Researcher: The target is the bacterial ribonuclease P protein component: MIGIKVKGSFRFTKKQRITYPQDFRRVMKLGRRLSSQNFVLFLKRNDHLFHRLGVVIKKEIGPATFRNRMKRYLREFFRLHRHQIKGSYDIILMVKKGCSINRYQEAEEELKKLFVI

The starting nanobody, numbered sequentially along its chain, is: EVQLVESGGGTVQPGGSLRLSCEVSGTIKDIIDMGWDRQAPGKQRELVATIYSDGKTDYADSVKGRFAISRDKDKNTVYLEMNNLKPEDTAVYYCDVLYISSSGNRLVRSWGQGTQVTVSS

This is the structural model for those sequences.
Amino acid sequence: MIGIKVKGSFRFTKKQRITYPQDFRRVMKLGRRLSSQNFVLFLKRNDHLFHRLGVVIKKEIGPATFRNRMKRYLREFFRLHRHQIKGSYDIILMVKKGCSINRYQEAEEELKKLFVI
Amino acid sequence: EVQLVESGGGTVQPGGSLRLSCEVSGTIKDIIDMGWDRQAPGKQRELVATIYSDGKTDYADSVKGRFAISRDKDKNTVYLEMNNLKPEDTAVYYCDVLYISSSGNRLVRSWGQGTQVTVSS
Repeated sequence: MIGIKVKGSFRFTKKQRITYPQDFRRVMKLGRRLSSQNFVLFLKRNDHLFHRLGVVIKKEIGPATFRNRMKRYLREFFRLHRHQIKGSYDIILMVKKGCSINRYQEAEEELKKLFVI
Repeated sequence: EVQLVESGGGTVQPGGSLRLSCEVSGTIKDIIDMGWDRQAPGKQRELVATIYSDGKTDYADSVKGRFAISRDKDKNTVYLEMNNLKPEDTAVYYCDVLYISSSGNRLVRSWGQGTQVTVSS
């Protein structure tokens, strides 16, 4: 039985994503807001019993290759670290204008400071 | 930084009750949730109960119906009423708080030093 009770799988499934526009609007309007240099964090309690991630990257932030890379960084951060965040929250990460992050480690360092993990 | 001070732990017989308290002090902008974790010897720390700023509560399946979390609206104090205690409830119980730092730019979870609960048969 030891090791079989591993809670907090590192897998990031589709149900752990915020997908509906109305959910994005609700979290961004009614949730709590924090900012770092390159990201805005929106946080609102949910009833799903697990964290969900939404990512917002507007087209003016950069070319599609940059936006897709940032999306992968934010999803990877969530996959690796969500179990360090107790509770059940809808979490939206928005990339700010002027973001110059080029490596996952840069995103991770900033997000660890924002989440204090 | 914040300080969390737990009290109310102790030793009881199976079937007994305890009430844990935790006062959170310090400079913070906003409290997101408060709660209790526990860690038994040789086991991983596990969630026991959470109370959110909107008043909603969540419980681990193992304590549902036996434990009740509450908070004082006027103080940053959270309580855990533990009833019908069993030997498997023996653990160190940690108060925790998720909050927005006074600067408004950090989401921080802090834990207390813990209080021992022992249920001996």

Modeller: All structures and binding changes here are computed predictions, not experimental observations.

Researcher: What happens in the first trial, Asp30Tyr+Ile31Val+Asn105Ser?

Modeller: It underperforms badly in silico, with no reliable placement on the target. In the starting binder, Asp30 in CDR1 forms a salt bridge with target Arg32, while Ile31 and CDR3's Asn105 only graze the surface. Losing that charge is a plausible cause, but the substitutions cannot be separated.

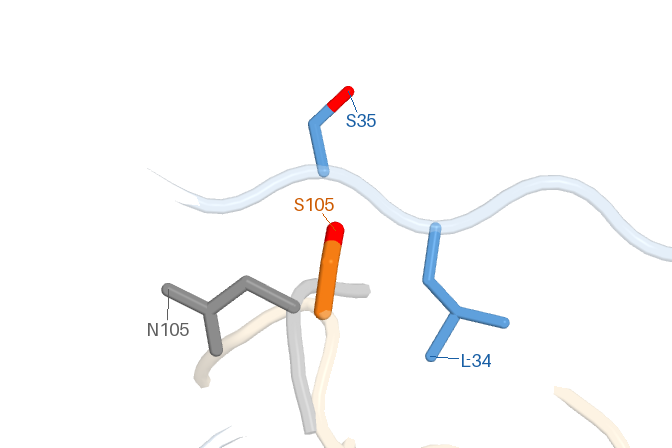
Asn105Ser near target Leu34 and Ser35, with the old side chain gray, the new one orange and target residues blue. Each close-up shows one of several predicted models, with close polar atoms joined by dashes; the text goes by what most predictions agree on, which may be fewer bonds.

Researcher: And Ile31Trp+Ile32Leu, both in CDR1?

Modeller: Predicted affinity is higher, and this becomes the parent sequence. Trp31 makes a backbone hydrogen bond with target Arg32, which isoleucine only brushed. Leu32 keeps the contacts with target Arg32 and Tyr89 and also reaches Leu43, although binder Val108 loosens from target Val116. A closer CDR1 fit may explain the gain, with neither substitution credited alone.

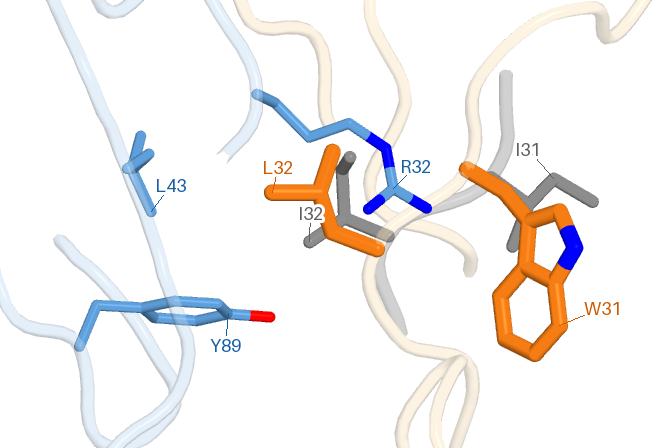
Ile31Trp and Ile32Leu with target Arg32, Leu43 and Tyr89.

Researcher: How does Ser53Phe+Ile100Met fare?

Modeller: It is a much poorer predicted binder, and its position is uncertain. Ser53 in CDR2 hydrogen-bonds to target Arg32, which a phenylalanine side chain cannot do. Ile100 in CDR3 rests against target Arg32 and Leu34, where flexible methionine may fit less snugly.

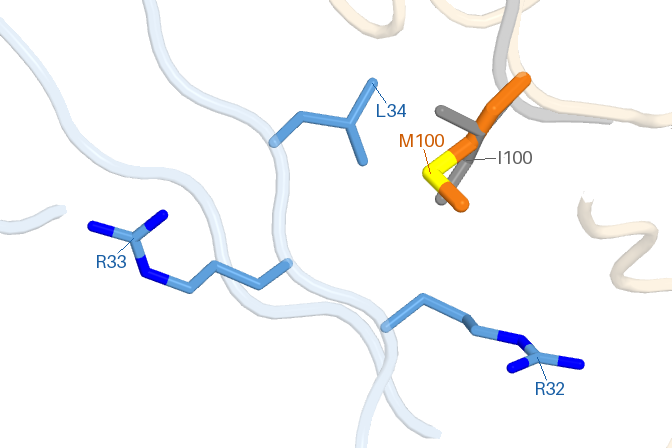
Ile100Met with target Arg32, Arg33 and Leu34.

Researcher: What about Leu32Phe+Arg106Leu?

Modeller: The pair is expected to reduce affinity sharply. Phe32 touches the same target residues as leucine, but Leu106 in CDR3 only skims Val116, against which arginine lay. Binder Ser53 and Ile100 also lose their contacts with target Arg32, perhaps because the larger ring disturbs that area.

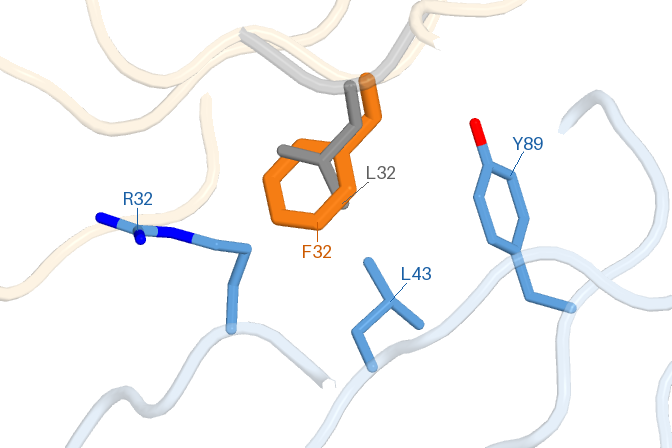
Leu32Phe with target Arg32, Leu43 and Tyr89.

Researcher: What does Ser53Leu+Arg106Thr do?

Modeller: Predicted affinity is far lower, and no dependable complex emerges. Leucine lacks the hydroxyl that Ser53 offers target Arg32, and threonine may be too short to replace Arg106 against target Val116. Either loss could matter.

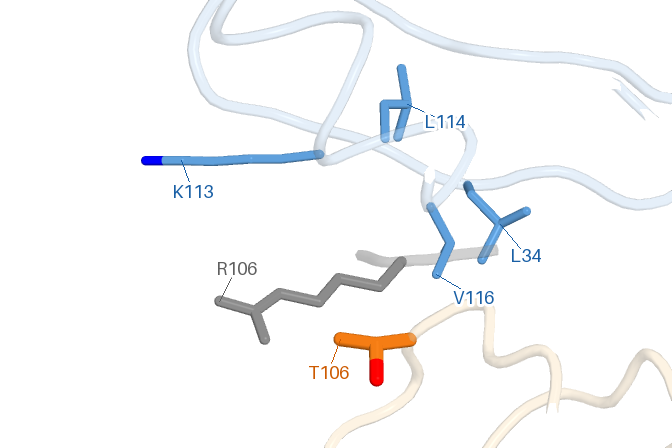
Arg106Thr with target Leu34, Lys113, Leu114 and Val116.

Researcher: Next is Thr50Glu alone, in CDR2.

Modeller: It underperforms by a wide margin in silico. Threonine hardly meets target Lys86, whereas glutamate lies against it and forms a salt bridge, so the contacts do not explain the result. Binder Asp37 and Asp96 already pair with that lysine, and another acid might crowd them.

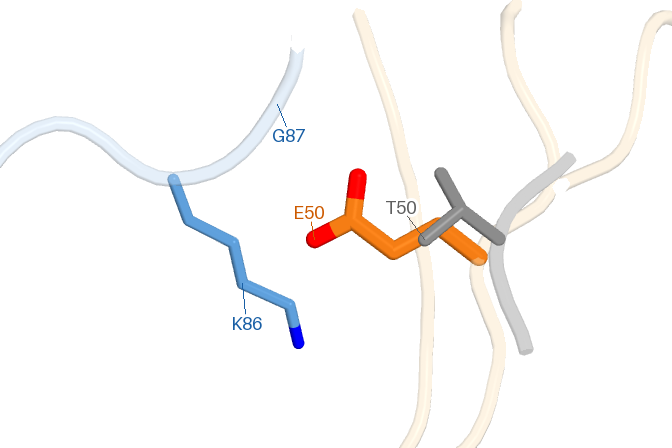
Thr50Glu with target Lys86 and Gly87.

Researcher: And Thr50Ala+Gly104Asp?

Modeller: This is a far poorer predicted binder. Neither new residue contacts the target consistently, whereas CDR3's Gly104 grazed target Leu34 and Ser35. Binder Leu107 gains target Val116, but Arg106 loses it, framework Leu47 leaves target Lys86, and Tyr52 loses its hydrogen bond to the target's Ser88 backbone. Such scattered changes suggest a shift in how the binder sits.

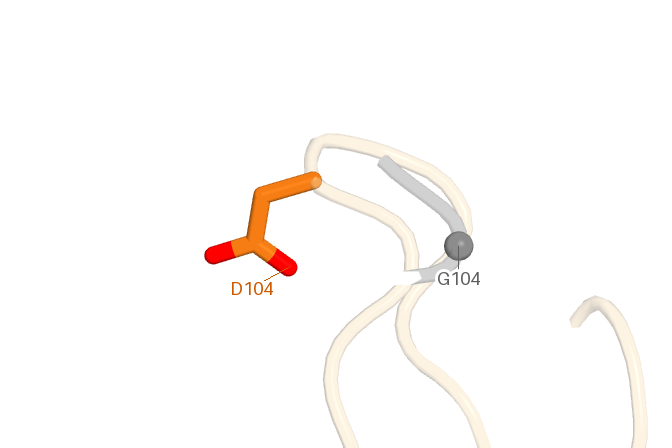
Gly104Asp, with the old binder laid onto the new pose and no target residue close enough to draw.

Researcher: What comes of Leu32Met+Thr50Trp?

Modeller: A large drop in predicted affinity. Met32 keeps leucine's partners, Trp50 leans on target Lys86, and binder Tyr52 gains target Gly87. But CDR3 loosens: Leu98 leaves target Tyr89, Arg106 leaves Val116, and Leu107 loses its backbone hydrogen bond with Leu114. Acidic, small and bulky replacements for Thr50 all appear in poorer designs, so threonine may support the binder's own shape.

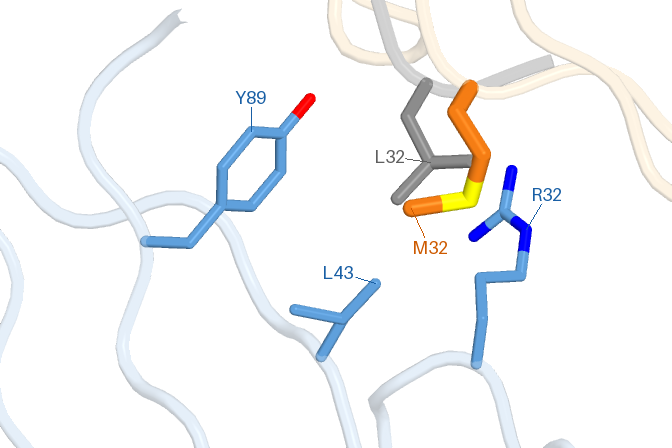
Leu32Met with target Arg32, Leu43 and Tyr89.

Researcher: How about Leu32Tyr+Leu98Trp+Gly104Tyr?

Modeller: It underperforms severely in silico and cannot be placed with confidence. Binder Leu32 and Leu98 both touch target Tyr89, so enlarging them together may overfill that space. Replacing Gly104 could also restrict the CDR3 backbone.

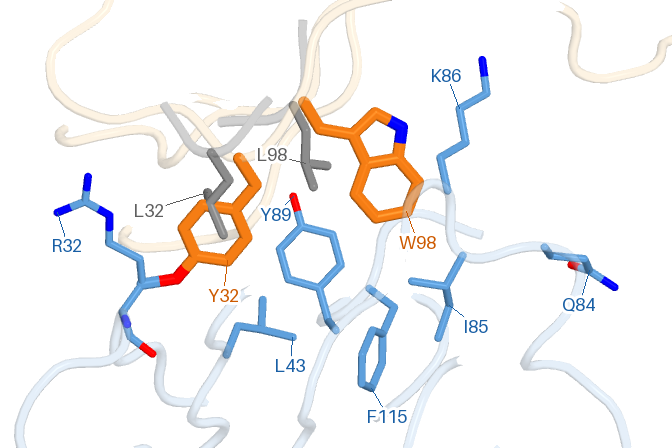
Leu32Tyr and Leu98Trp amid target residues including Arg32, Leu43, Lys86 and Tyr89.

Researcher: What is the outcome for Asp30Gln+Ile100Asp+Arg106Lys?

Modeller: Predicted affinity is much lower, with no trustworthy arrangement to inspect. Glutamine removes the charge that pairs with target Arg32, and aspartate puts a charge where Ile100 covers hydrophobic target Leu34. Lysine keeps Arg106's charge but changes its shape beside target Val116. Any of these could contribute.

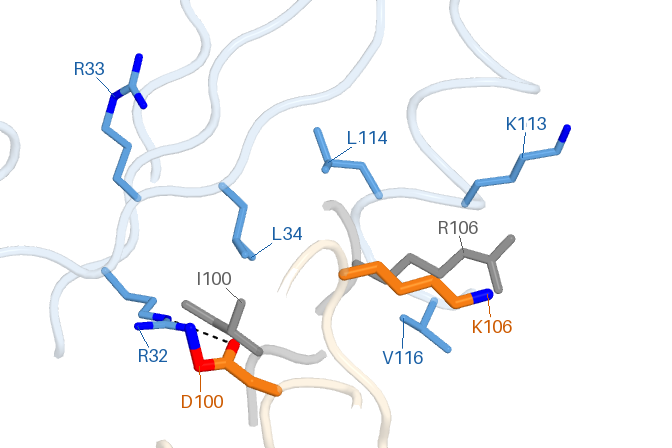
Ile100Asp and Arg106Lys near target residues including Arg32, Leu34 and Val116.

Researcher: And Leu32Met+Tyr52Gln+Leu98Phe?

Modeller: The combination is expected to reduce affinity greatly, and its binding mode is unresolved. All three original residues touch target Tyr89, and Tyr52 also lies against target Arg45. Glutamine gives up that aromatic surface while the other substitutions reshape the neighbouring contacts, which may be too much disruption for one patch.

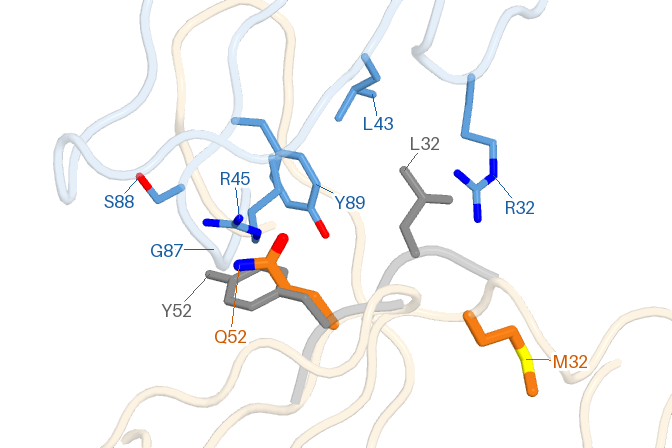
Tyr52Gln and Leu32Met, with the variant laid onto the earlier design's pose, near target residues including Arg45, Ser88 and Tyr89.

Researcher: What does Arg109Asn do by itself?

Modeller: It gives a much poorer predicted binder that finds no convincing position. Arg109 in CDR3 sits near the like charge of target Lys86, but it also lies along that residue and hydrogen-bonds to its backbone. Those contacts seem to outweigh the repulsion, and asparagine is probably too short to keep them.

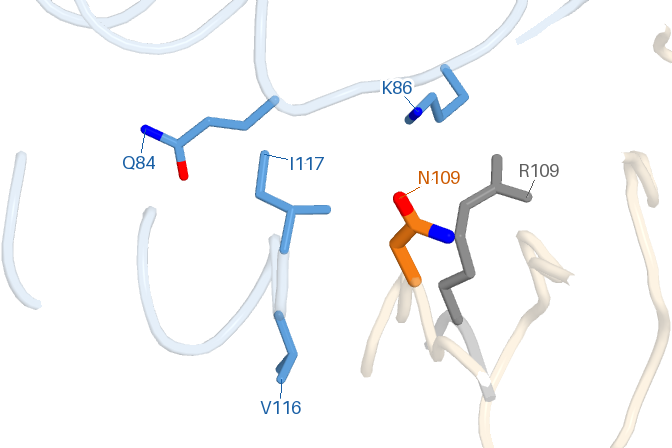
Arg109Asn with target Gln84, Lys86, Val116 and Ile117.

Researcher: What about Lys56Ala in CDR2?

Modeller: Predicted affinity is lower. Lys56 lies against target Arg45 despite their like charges, and alanine keeps a contact while removing the repulsion. The contacts do not account for the decline in this parent sequence.

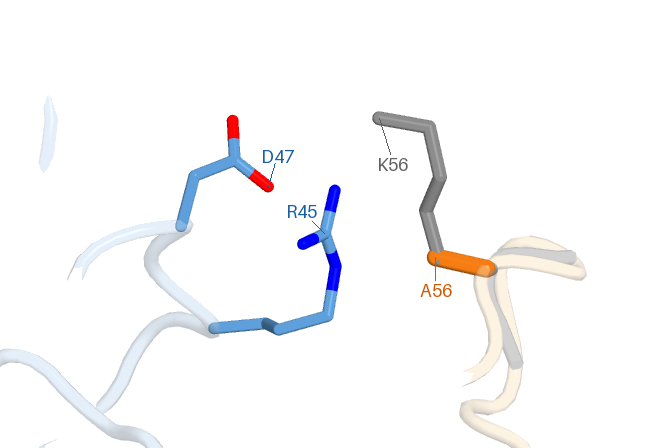
Lys56Ala with target Arg45 and Asp47.

Researcher: How does Tyr52Phe+Asn105Thr+Val108Ser do?

Modeller: It outperforms the parent sequence in silico and replaces it. Phe52 keeps target Arg45 and trades Tyr89 and the Ser88 hydrogen bond for contact with Lys86 and Gly87. Thr105 pairs backbone to backbone with target Ser35, which asparagine only brushed. Ser108, like valine, scarcely meets target Val116, but binder Leu98 now reaches it. Binder Leu32 loses target Leu43, Asp33 its hydrogen bond to Tyr89, and Asp37 its salt bridge with Lys86. The new seating apparently outweighs these losses, though the credit cannot be divided from this trial.

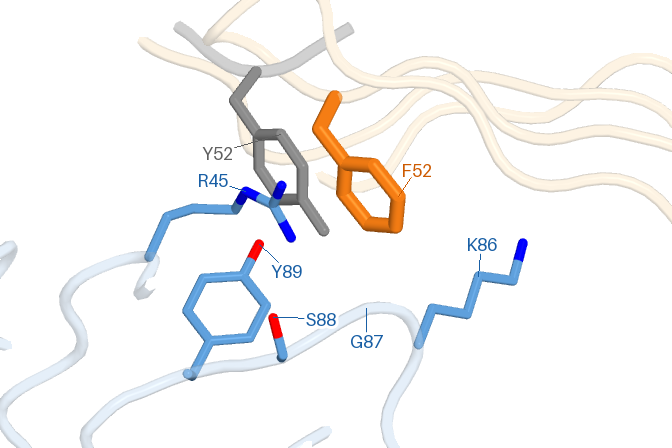
Tyr52Phe with target Arg45, Lys86, Gly87, Ser88 and Tyr89.

Researcher: From there, what happens with Phe52Tyr+Lys56Ala?

Modeller: Predicted affinity falls steeply. Tyr52 recovers target Tyr89 and the Ser88 hydrogen bond, and binder Asp33 and Asp37 regain their polar contacts. However, binder Leu98 leaves target Val116, and Thr105 loses its backbone bond with Ser35. Ala56 touches target Arg45 but gives up the salt bridge that Lys56 makes with target Asp47 in this parent sequence. The hydroxyl may draw the binder back to its earlier seating.

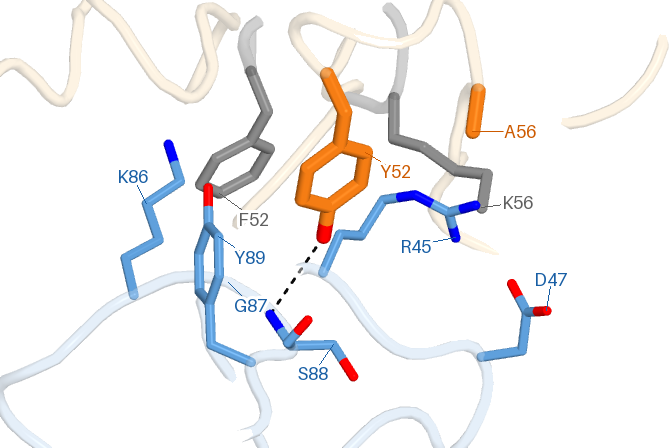
Phe52Tyr and Lys56Ala near target residues including Arg45, Asp47, Ser88 and Tyr89.

Researcher: And Asp30Glu+Asp54Asn?

Modeller: That variant underperforms heavily in silico, and its placement is unreliable. Asp54 in CDR2 forms a salt bridge with target Arg45, which neutral asparagine cannot. Glu30 keeps its charge, but its extra length may suit target Arg32 less well. Either substitution could be responsible.

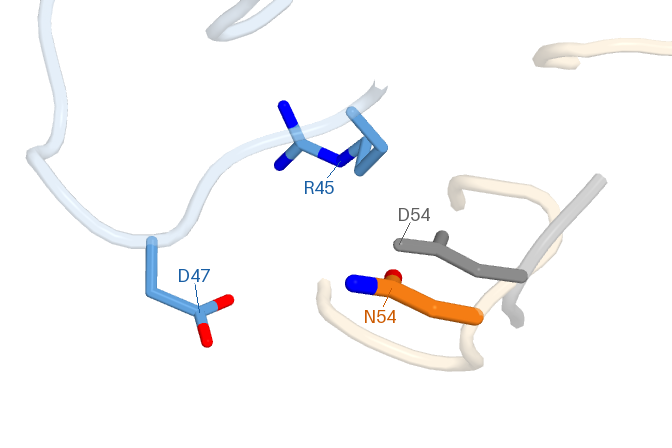
Asp54Asn with target Arg45 and Asp47.

Researcher: What does Lys56Ala alone do in the current parent sequence?

Modeller: Here it is expected to enhance affinity, and it is carried forward. Ala56 only grazes target Arg45, and relief from the like charge may outweigh the lost salt bridge with target Asp47. That cannot be the whole story, since the same substitution lowered predicted affinity earlier, so its effect depends on the surrounding sequence. This variant also differs from Phe52Tyr+Lys56Ala only at position 52, showing that the predictions favor phenylalanine there in this background.

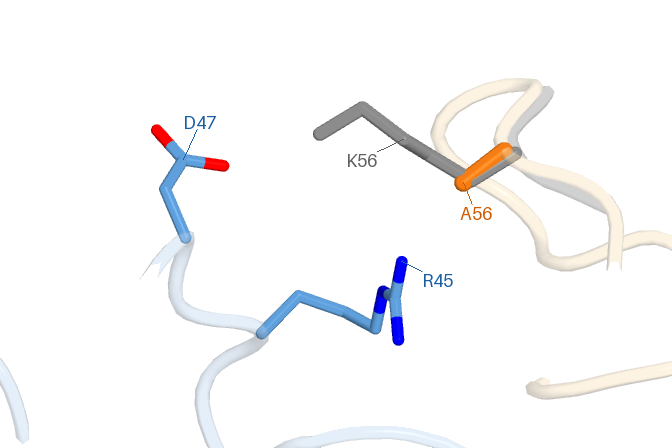
Lys56Ala beside target Arg45 and Asp47.

Researcher: What about Thr105Trp?

Modeller: It is a far poorer predicted binder. The backbone hydrogen bond with target Ser35 disappears, and tryptophan only brushes target Leu34, Ser35 and Leu114. Threonine's branched side chain favors an extended backbone, which may help the pairing in a way the bulky ring does not.

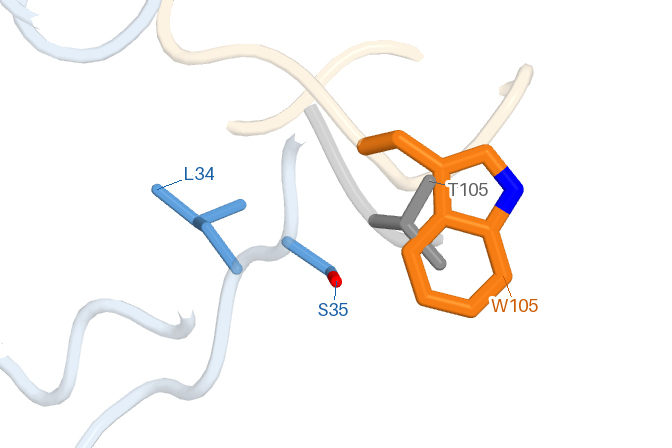
Thr105Trp with target Leu34 and Ser35.

Researcher: Which design is best overall?

Modeller: The one carrying Ile31Trp+Ile32Leu+Tyr52Phe+Lys56Ala+Asn105Thr+Val108Ser. Its predicted affinity is far higher than the starting design's, and its modelled interface is confident.

Its sequence is: EVQLVESGGGTVQPGGSLRLSCEVSGTIKDWLDMGWDRQAPGKQRELVATIFSDGATDYADSVKGRFAISRDKDKNTVYLEMNNLKPEDTAVYYCDVLYISSSGTRLSRSWGQGTQVTVSS

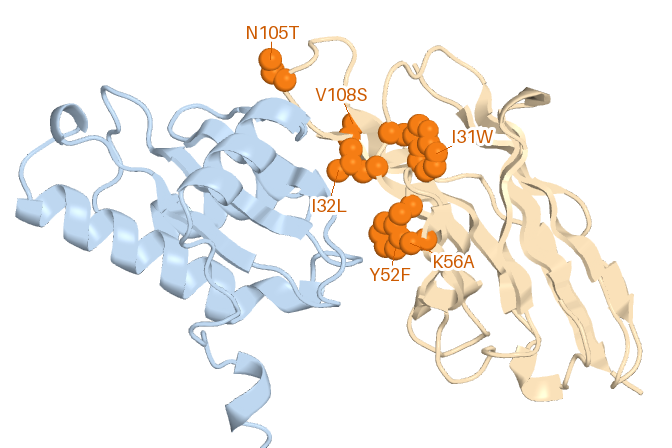
The whole final complex, with the target pale blue, the binder pale orange and side chains that differ from the start as orange spheres.

Researcher: What does this target want from a binder?

Modeller: The predictions favor short acids facing its basic residues: binder Asp30 at target Arg32, Asp54 at Arg45 and Asp96 at Lys86. Around target Arg32, they also favor Ser53's small hydroxyl, Trp31 with its backbone hydrogen bond, and aliphatic Leu32 and Ile100, which also cover target Tyr89 and Leu34 respectively. Binder Phe52 supplies an aromatic ring against target Arg45, Lys86 and Gly87, and Ala56 suits this final arrangement.

In CDR3, they favor leucines at 98 and 107 against target Val116 and Leu34, and Thr105 and Arg106 hydrogen-bonding to the target's Ser35 backbone. Arg109 is worth keeping despite the nearby target Lys86.

They disfavor replacing binder Thr50, even to add a salt bridge, and putting tryptophan at 105. Designs that neutralize Asp30 or Asp54, put a hydrophobic residue at 53 or an aromatic one at 32 also fare poorly, though those substitutions only appear in combinations. An added contact seems to help only when the rest of the interface still fits.